How does a binder cover a patch of leucines and prolines while also accommodating the charged side chains around it? Burying hydrocarbon is favorable, but burying a charge without a partner is costly. This is the problem posed by our target, a UPF0033 domain-containing protein from Gammaproteobacteria. The structures and binding effects discussed here are all computed, and none is measured.

Target sequence: MKDKSLKIDVRKLPCPLPLLKMKQALNKAEEGDKIVVLATDPASQRDFRSFITQTNHLLTVKKVGNEFHFTVIKQS

Starting antibody Fv: VH: EVQLVESGGGLVQPGGSLRLSCAASGFDLYDYLMHWVRQAPGKGLEWVASIVPFLFLTYYADSVKGRFTISADTSKNTAYLQMNSLRAEDTAVYYCARTDVLESDDLAMDYWGQGTLVTVSS VL: DIQMTQSPSSLSASVGDRVTITCRASQSIGSYLAWYQQKPGKAPKLLIYSATSLQSGVPSRFSGSRSGTDFTLTISSLQPEDFATYYCQQQGSIPYTFGEGTKVEIK

Modelled complex:
């Protein structure tokens, strides 16, 4: 079964809104789905890491210019 | 009817500790952003700390980081501010406030409590 | 940190006057700006959210506007209950910062 990928653009949204939008998408996702989040608020990296460490989900972060691209893979 | 009631203020010596409480009613505190904002006598408003219970996030002003801890007990529908190593400059009325993010991407503080006075004096 | 420069620091006005208060953000905050009214001994009360949106229960004589990083609160016809201190607050970046306040006094 092919895992789904969803991209959400939360650039220009201040924290904690980027993480809120990601959590809403994550609640609707199925195990193995990928959520890519585009953010610009510098505090987003700490917010995402802080939240994900309370979960089994996978997080990778890529800084692209002045943006952060978070990839979250839903587990469990 | 949304209501926020602060308590726990008082007179304390420098270096002392206090815990402020913000009892919420009319809404489930877990689903909201909760804030502490202070106002020194005759001065403007200063943001102190915020908690986002449903995202496991806390934020602090640099002036209080390491000394103050914001927390929430959702079973009691109450937010707290633990204040340690208090200084004279922490003297203020402390307000709690909330932000509703369910209806919009707005971050304004739509309801405030009445405030509780903290006086730090030698 | 984002600095909010609020002006004037105080003003005197008569009932019926049009009053304008401004805030300028040191960086872009989009529309993440609120206006609060505070009377002596009372908590702040939200008037305007998202720079231009009127909070429920607030009289329509209050309005907010934005031009870039410049924000304005307008009271179209000042009433006796409007003599208070007004604060802007940005929510575009933590730490959330307030303007210095504008005290509106009776002339």
């Amino acid at each position: 079964m092919k895992d789904k990928s969803l991209k959400i653009d939360v650039r220009k949204l201040p924290c904690p809104l980027p993480l809120l939008k990601m959590k809403q998408a994550l609640n609707k996702a199925e195990e193995g789905d990928k959520i890519v989040v585009l953010a610009t608020d510098p505090a987003s990296q700490r917010d995402f890491r802080s939240f994900i460490t309370q979960t089994n989900h996978l997080l990778t972060v890529k800084k692209v210019g002045n943006e952060f691209h978070f990839t979250v893979i839903k587990q469990s | 009817e949304v209501q926020l009631v602060e308590s726990g203020g008082g007179l304390v010596q420098p270096g002392g500790s206090l815990r402020l409480s913000c009892a919420a009613s009319g809404f489930d505190l877990y689903d909201y952003l909760m804030h502490w904002v202070r106002q020194a006598p005759g001065k403007g408003l200063e943001w102190v700390a915020s908690i986002v219970p449903f995202l496991f996030l806390t934020y602090y002003a640099d002036s209080v980081k390491g000394r103050f801890t914001i927390s929430a007990d959702t079973s009691k529908n109450t937010a707290y501010l633990q204040m340690n190593s208090l200084r004279a400059e922490d003297t203020a009325v402390y307000y709690c406030a909330r932000t509703d993010v369910l209806e919009s991407d707005d971050l304004a503080m739509d309801y405030w409590g009445q405030g509780t006075l903290v006086t730090v004096s030698s | 940190d984002i600095q909010m420069t609020q002006s004037p620091s105080s003003l005197s006005a008569s009932v019926g006057d049009r009053v304008t208060i401004t805030c300028r953000a040191s960086q872009s905050i989009g529309s993440y700006l609120a206006w609060y009214q505070q009377k002596p001994g009372k908590a702040p009360k939200l008037l305007i959210y998202s720079a231009t949106s009127l909070q429920s229960g607030v009289p329509s004589r209050f309005s907010g506007s934005r031009s870039g990083t410049d924000f304005t609160l307008t009271i179209s016809s000042l009433q006796p209950e409007d003599f208070a201190t007004y604060y802007c607050q940005q929510q575009g970046s933590i730490p959330y910062t307030f303007g210095e306040g504008t005290k509106v006094e009776i002339k």

Numbering runs sequentially along each chain, and antibody residues are labeled heavy or light. The site combines a target loop, including P14, C15 and P16, with helical stretches spanning L17 to Q24 and R46 to Q54. Each candidate is compared with the baseline, the best design so far.

We begin with heavy V101→I in CDR-H3, where valine packs against target L20. Predicted affinity stands above that of the baseline. Isoleucine reaches target L17 as well, and heavy L102 now meets L20, so the extra carbon probably fills out the hydrophobic contact. This candidate becomes the baseline.

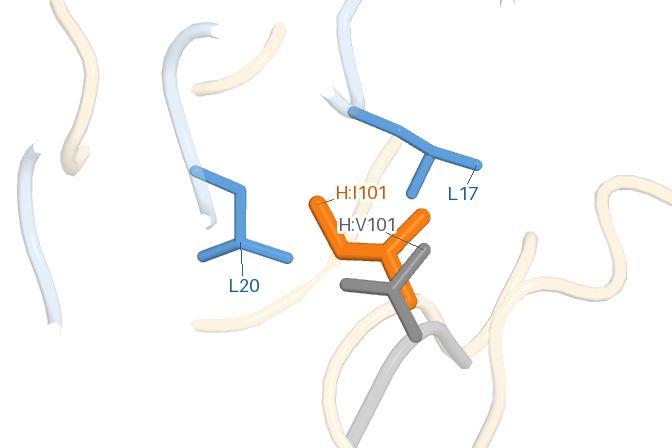
Heavy V101→I beside target L17 and L20, with the old side chain gray, the new one orange and target residues blue. These views use one predicted model apiece and draw its polar contacts as dashes; the text follows the consensus of the predictions, so the two can differ.

Heavy Y59→F alters a CDR-H2 tyrosine that lies against target P16, R46 and D47 and hydrogen-bonds to D47. Predicted affinity is greatly reduced. Phenylalanine touches target C15 instead, and the backbone of heavy T58 loses its hydrogen bond to target R46. The hydroxyl likely anchors this part of the loop.

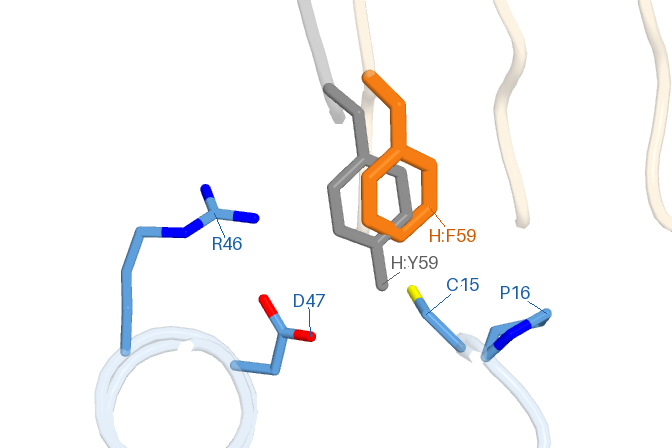
Heavy Y59→F with target C15, P16, R46 and D47.

Heavy V52→L lengthens a CDR-H2 side chain resting on target P16. The mutation is predicted to be roughly affinity-preserving. Leucine keeps the contact and heavy L55 gains one with target F51, suggesting spare room but little reward for filling it. Valine stays.

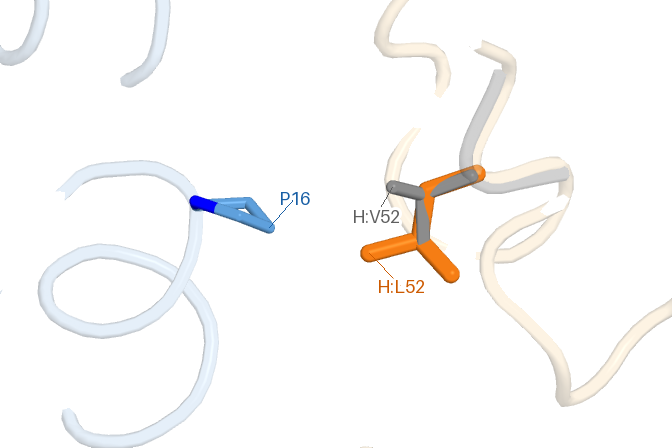
Heavy V52→L next to target P16.

Heavy L55→V shortens a CDR-H2 residue that contacts target L19, L20 and K23. Computed affinity falls below the baseline's. Valine picks up target F51 but gives up L20, while heavy F56 loses F51 and heavy L102 loses L20. Leucine's reach seems to support the surrounding packing.

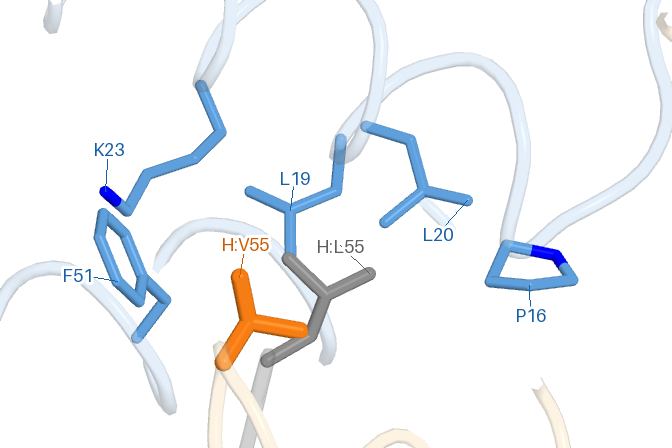
Heavy L55→V among target P16, L19, L20, K23 and F51.

Light G92→P replaces a CDR-L3 glycine that only grazes target P14 and D41. Modelled affinity is sharply reduced. Proline makes no firmer contact, and heavy Y59 slips off target P16. Its ring restricts the backbone and may distort the loop.

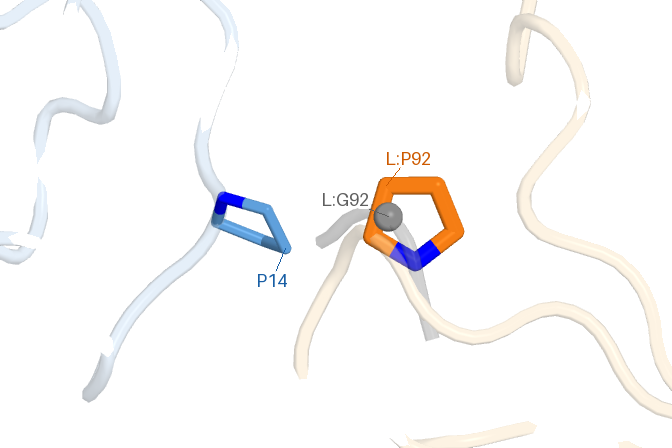
Light G92→P near target P14.

Light G92→H puts an imidazole at that same lightly touching position. The prediction classes it as affinity-lowering. Histidine remains at the fringe of target P14 and D41, apparently adding bulk without a useful interaction.

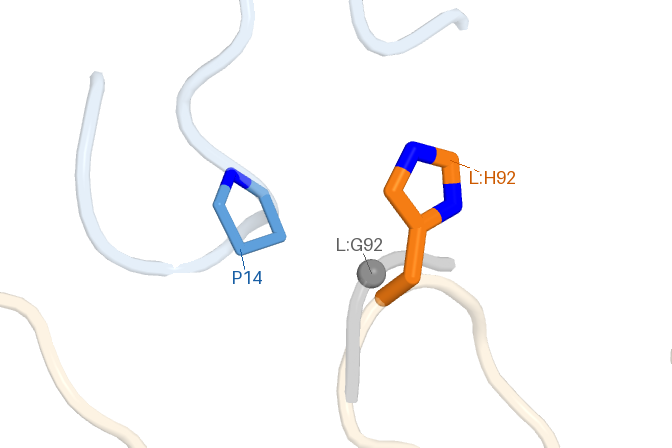
Light G92→H near target P14.

Light G92→Y offers a larger ring in place of the glycine's glancing contacts. Predicted affinity again stands below the baseline's, although tyrosine does pack against target P14. Taken together, these substitutions suggest that glycine's small size or backbone freedom is worth more than an added contact.

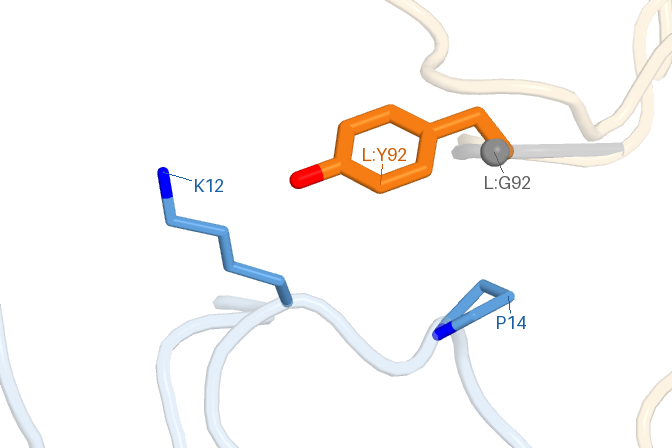
Light G92→Y with target K12 and P14.

Next comes heavy L33→Q/heavy L55→H/light G92→Q/light Y96→F. The leucines cover target P16 and L19, L20 and K23, respectively; the glycine skims P14 and D41; and the tyrosine hydrogen-bonds to the backbone of target C15. Predicted affinity drops steeply. The complex cannot be modelled with confidence, so there are no new contacts to interpret. Making hydrophobic positions polar is a plausible cause, but no mutation can be singled out.

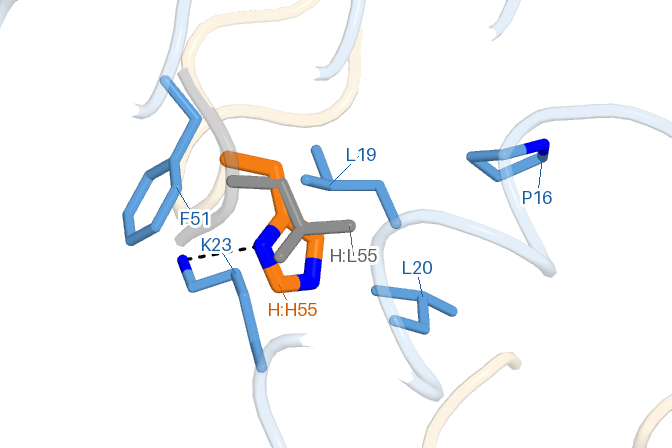
Heavy L55→H with target P16, L19, L20, K23 and F51.

Consider heavy F54→L/heavy E103→K/heavy S104→G/light I94→W. Heavy F54 packs on target L20, the two CDR-H3 residues have no stable contact, and light I94 brushes target C15. The combination is predicted to be affinity-enhancing. Heavy L54 shifts to target K23, while light W94 packs on C15 and hydrogen-bonds to its backbone. Heavy K103 and G104 remain uninvolved, and heavy Y59 and D105 lose their packing on target P16 and L17, respectively. Tryptophan's broad ring and NH donor offer a possible explanation, though its contribution is not isolated. All four mutations enter the baseline.

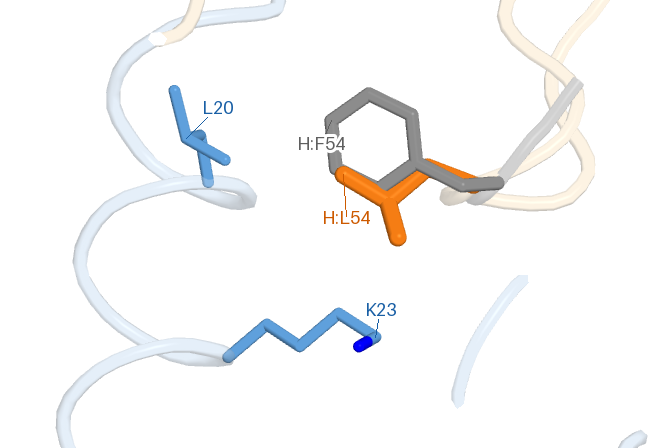
Heavy F54→L beside target L20 and K23.

In heavy V52→L/heavy T99→S/light G92→Y/light W94→Y, the valine now only brushes target P16, the threonine has no steady partner, the glycine grazes P14 and D41, and the tryptophan holds C15. Computed affinity stands below the baseline's. Heavy L52 packs on P16, but light Y92 makes only marginal contacts and light Y94 moves to target A43, with light Y96 taking over the C15 hydrogen bond. Losing tryptophan may matter, but light G92→Y was already unfavorable alone.

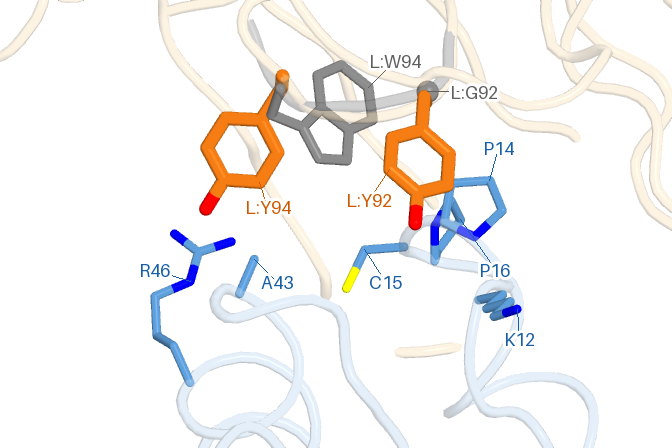
Light W94→Y/light G92→Y with target K12, P14, C15, P16, A43 and R46.

Heavy L54→K/heavy L55→F/heavy Y59→F/light Y32→D changes leucines lying on target L19, L20 and K23, the tyrosine bonded to target D47, and a CDR-L1 ring covering target P14 and L17. Predicted affinity is greatly reduced, and no reliable binding geometry emerges. Heavy Y59→F was costly by itself, and placing charges at packing positions may compound that loss.

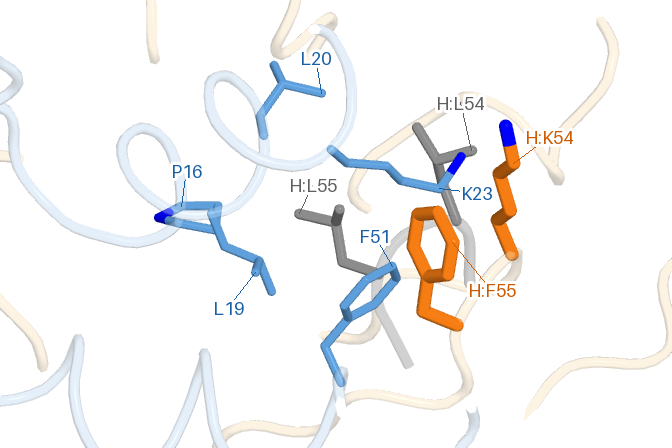
Heavy L55→F/heavy L54→K laid onto the earlier design's pose, with target P16, L19, L20, K23 and F51.

Light G30→L adds a side chain at a CDR-L1 position with no lasting target contact. It is predicted to be strongly affinity-lowering. Leucine reaches target K12, but light Y32 loses target L17. The loop may need glycine to position that tyrosine.

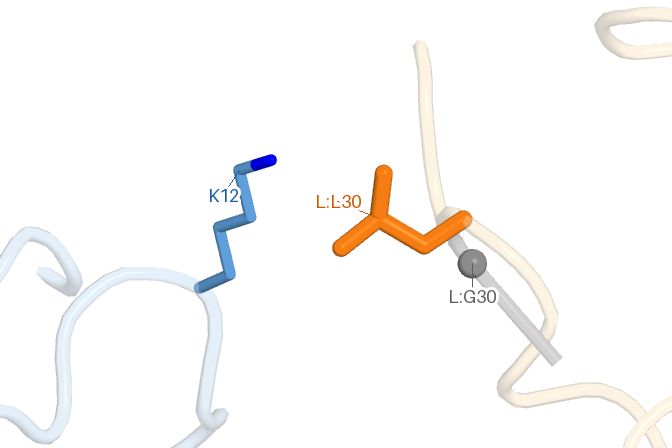
Light G30→L beside target K12.

Light S93→G trims a CDR-L3 residue that has no steady partner on the target. Predicted affinity stands about level with the baseline's. Glycine makes no contact either, so the serine side chain seems dispensable, but the mutation is not adopted.

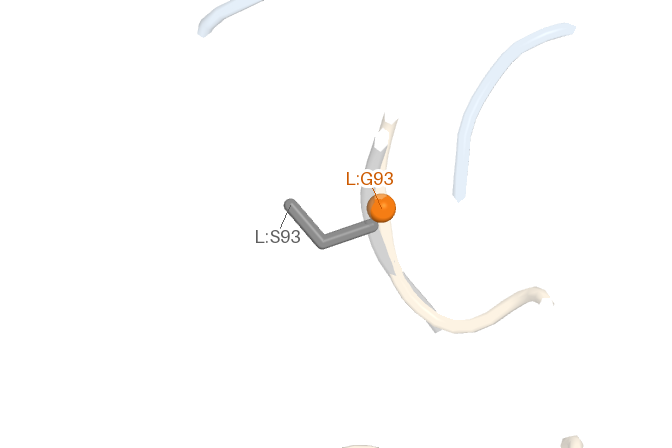
Light S93→G, with no target residue close enough to draw.

Light I29→V shortens a CDR-L1 side chain that does not engage the target. Computed affinity is essentially unchanged. Valine likewise stays clear and presumably supports the loop equally well. The baseline keeps isoleucine.

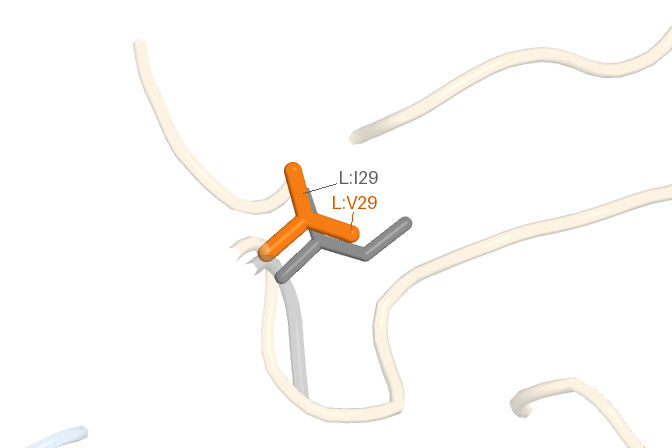
Light I29→V, with no target residue in drawing range.

Heavy Y32→K replaces a CDR-H1 ring that lacks any consistent target contact. The mutation is predicted to be affinity-enhancing. Lysine has no steady contact either, although heavy D105 regains its packing on target L17. The contacts do not explain the gain, which may be indirect. This candidate becomes the baseline.

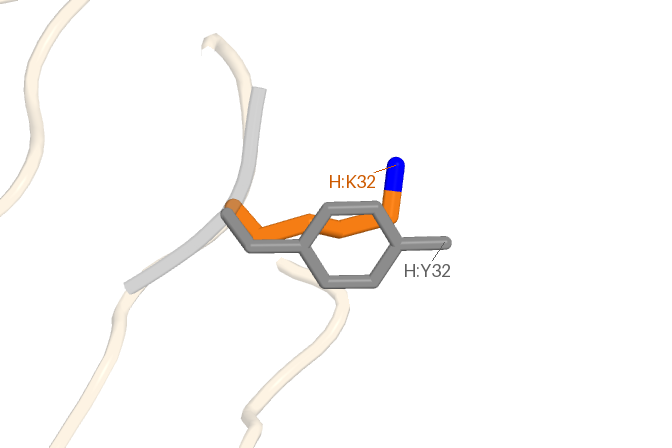
Heavy Y32→K, with no target residue near enough to show.

Heavy L102→I moves the branch point of a CDR-H3 side chain lying on target L20. Modelled affinity stands roughly level with the baseline's. Isoleucine keeps L20, though light Y32 loses target L17. Either isomer appears to serve, and leucine is retained.

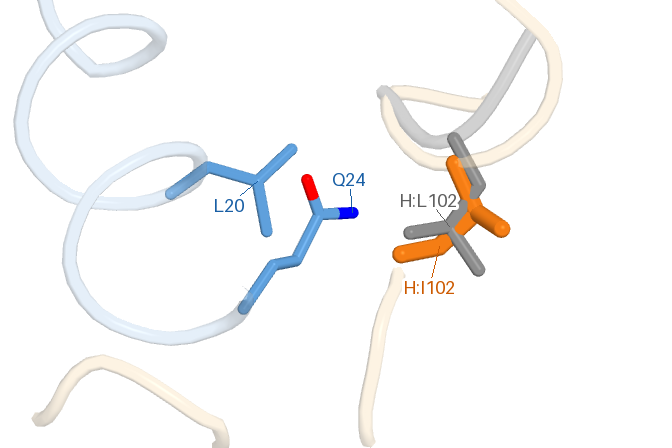
Heavy L102→I with target L20 and Q24.

In heavy L33→N/heavy L57→M/heavy T58→L/light Y96→F, heavy L33 covers target P16, heavy L57 contacts target L19 and D47, the threonine backbone hydrogen-bonds to target R46, and the tyrosine skims target C15 and P16. Predicted affinity is sharply reduced. Methionine preserves its contacts and heavy L55 gains P16, but asparagine scarcely reaches P16, the R46 bond disappears, and phenylalanine only brushes C15. These losses probably contribute, in unknown proportions.

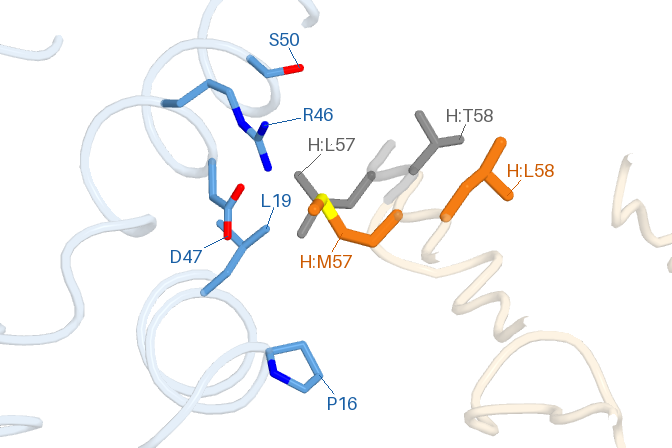
Heavy L57→M/heavy T58→L with target P16, L19, R46, D47 and S50.

The best design overall carries heavy Y32→K/F54→L/V101→I/E103→K/S104→G and light I94→W. Its predicted affinity is far above that of the start, and its interface is modelled with confidence.

Final sequence: VH: EVQLVESGGGLVQPGGSLRLSCAASGFDLYDKLMHWVRQAPGKGLEWVASIVPLLFLTYYADSVKGRFTISADTSKNTAYLQMNSLRAEDTAVYYCARTDILKGDDLAMDYWGQGTLVTVSS VL: DIQMTQSPSSLSASVGDRVTITCRASQSIGSYLAWYQQKPGKAPKLLIYSATSLQSGVPSRFSGSRSGTDFTLTISSLQPEDFATYYCQQQGSWPYTFGEGTKVEIK

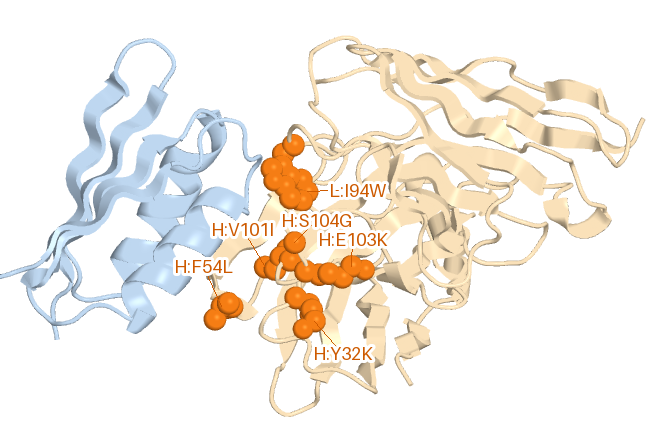
The whole final complex, with the target pale blue, the binder pale orange and side chains that differ from the start as orange spheres.

What does this target want? The predictions favor hydrophobic side chains of sufficient reach over its helices: heavy L55 and L57 on target L19, heavy I101 and leucine or isoleucine at heavy 102 on L20, and heavy F56 on F51. Heavy L33 and V52 cover target P16, while heavy L107 and light Y32 cover P14 and L17.

Around that packing, the favored design supplies specific polar partners. Heavy Y59 offers its hydroxyl to target D47, the heavy T58 backbone meets R46, heavy D105 forms a salt bridge with K21, and light W94 bonds to the C15 backbone, though of these only the tyrosine was changed alone. The predictions argue against removing that hydroxyl, shortening heavy L55 or replacing the glycines at light 30 and 92 and, less directly, against making the packing positions polar.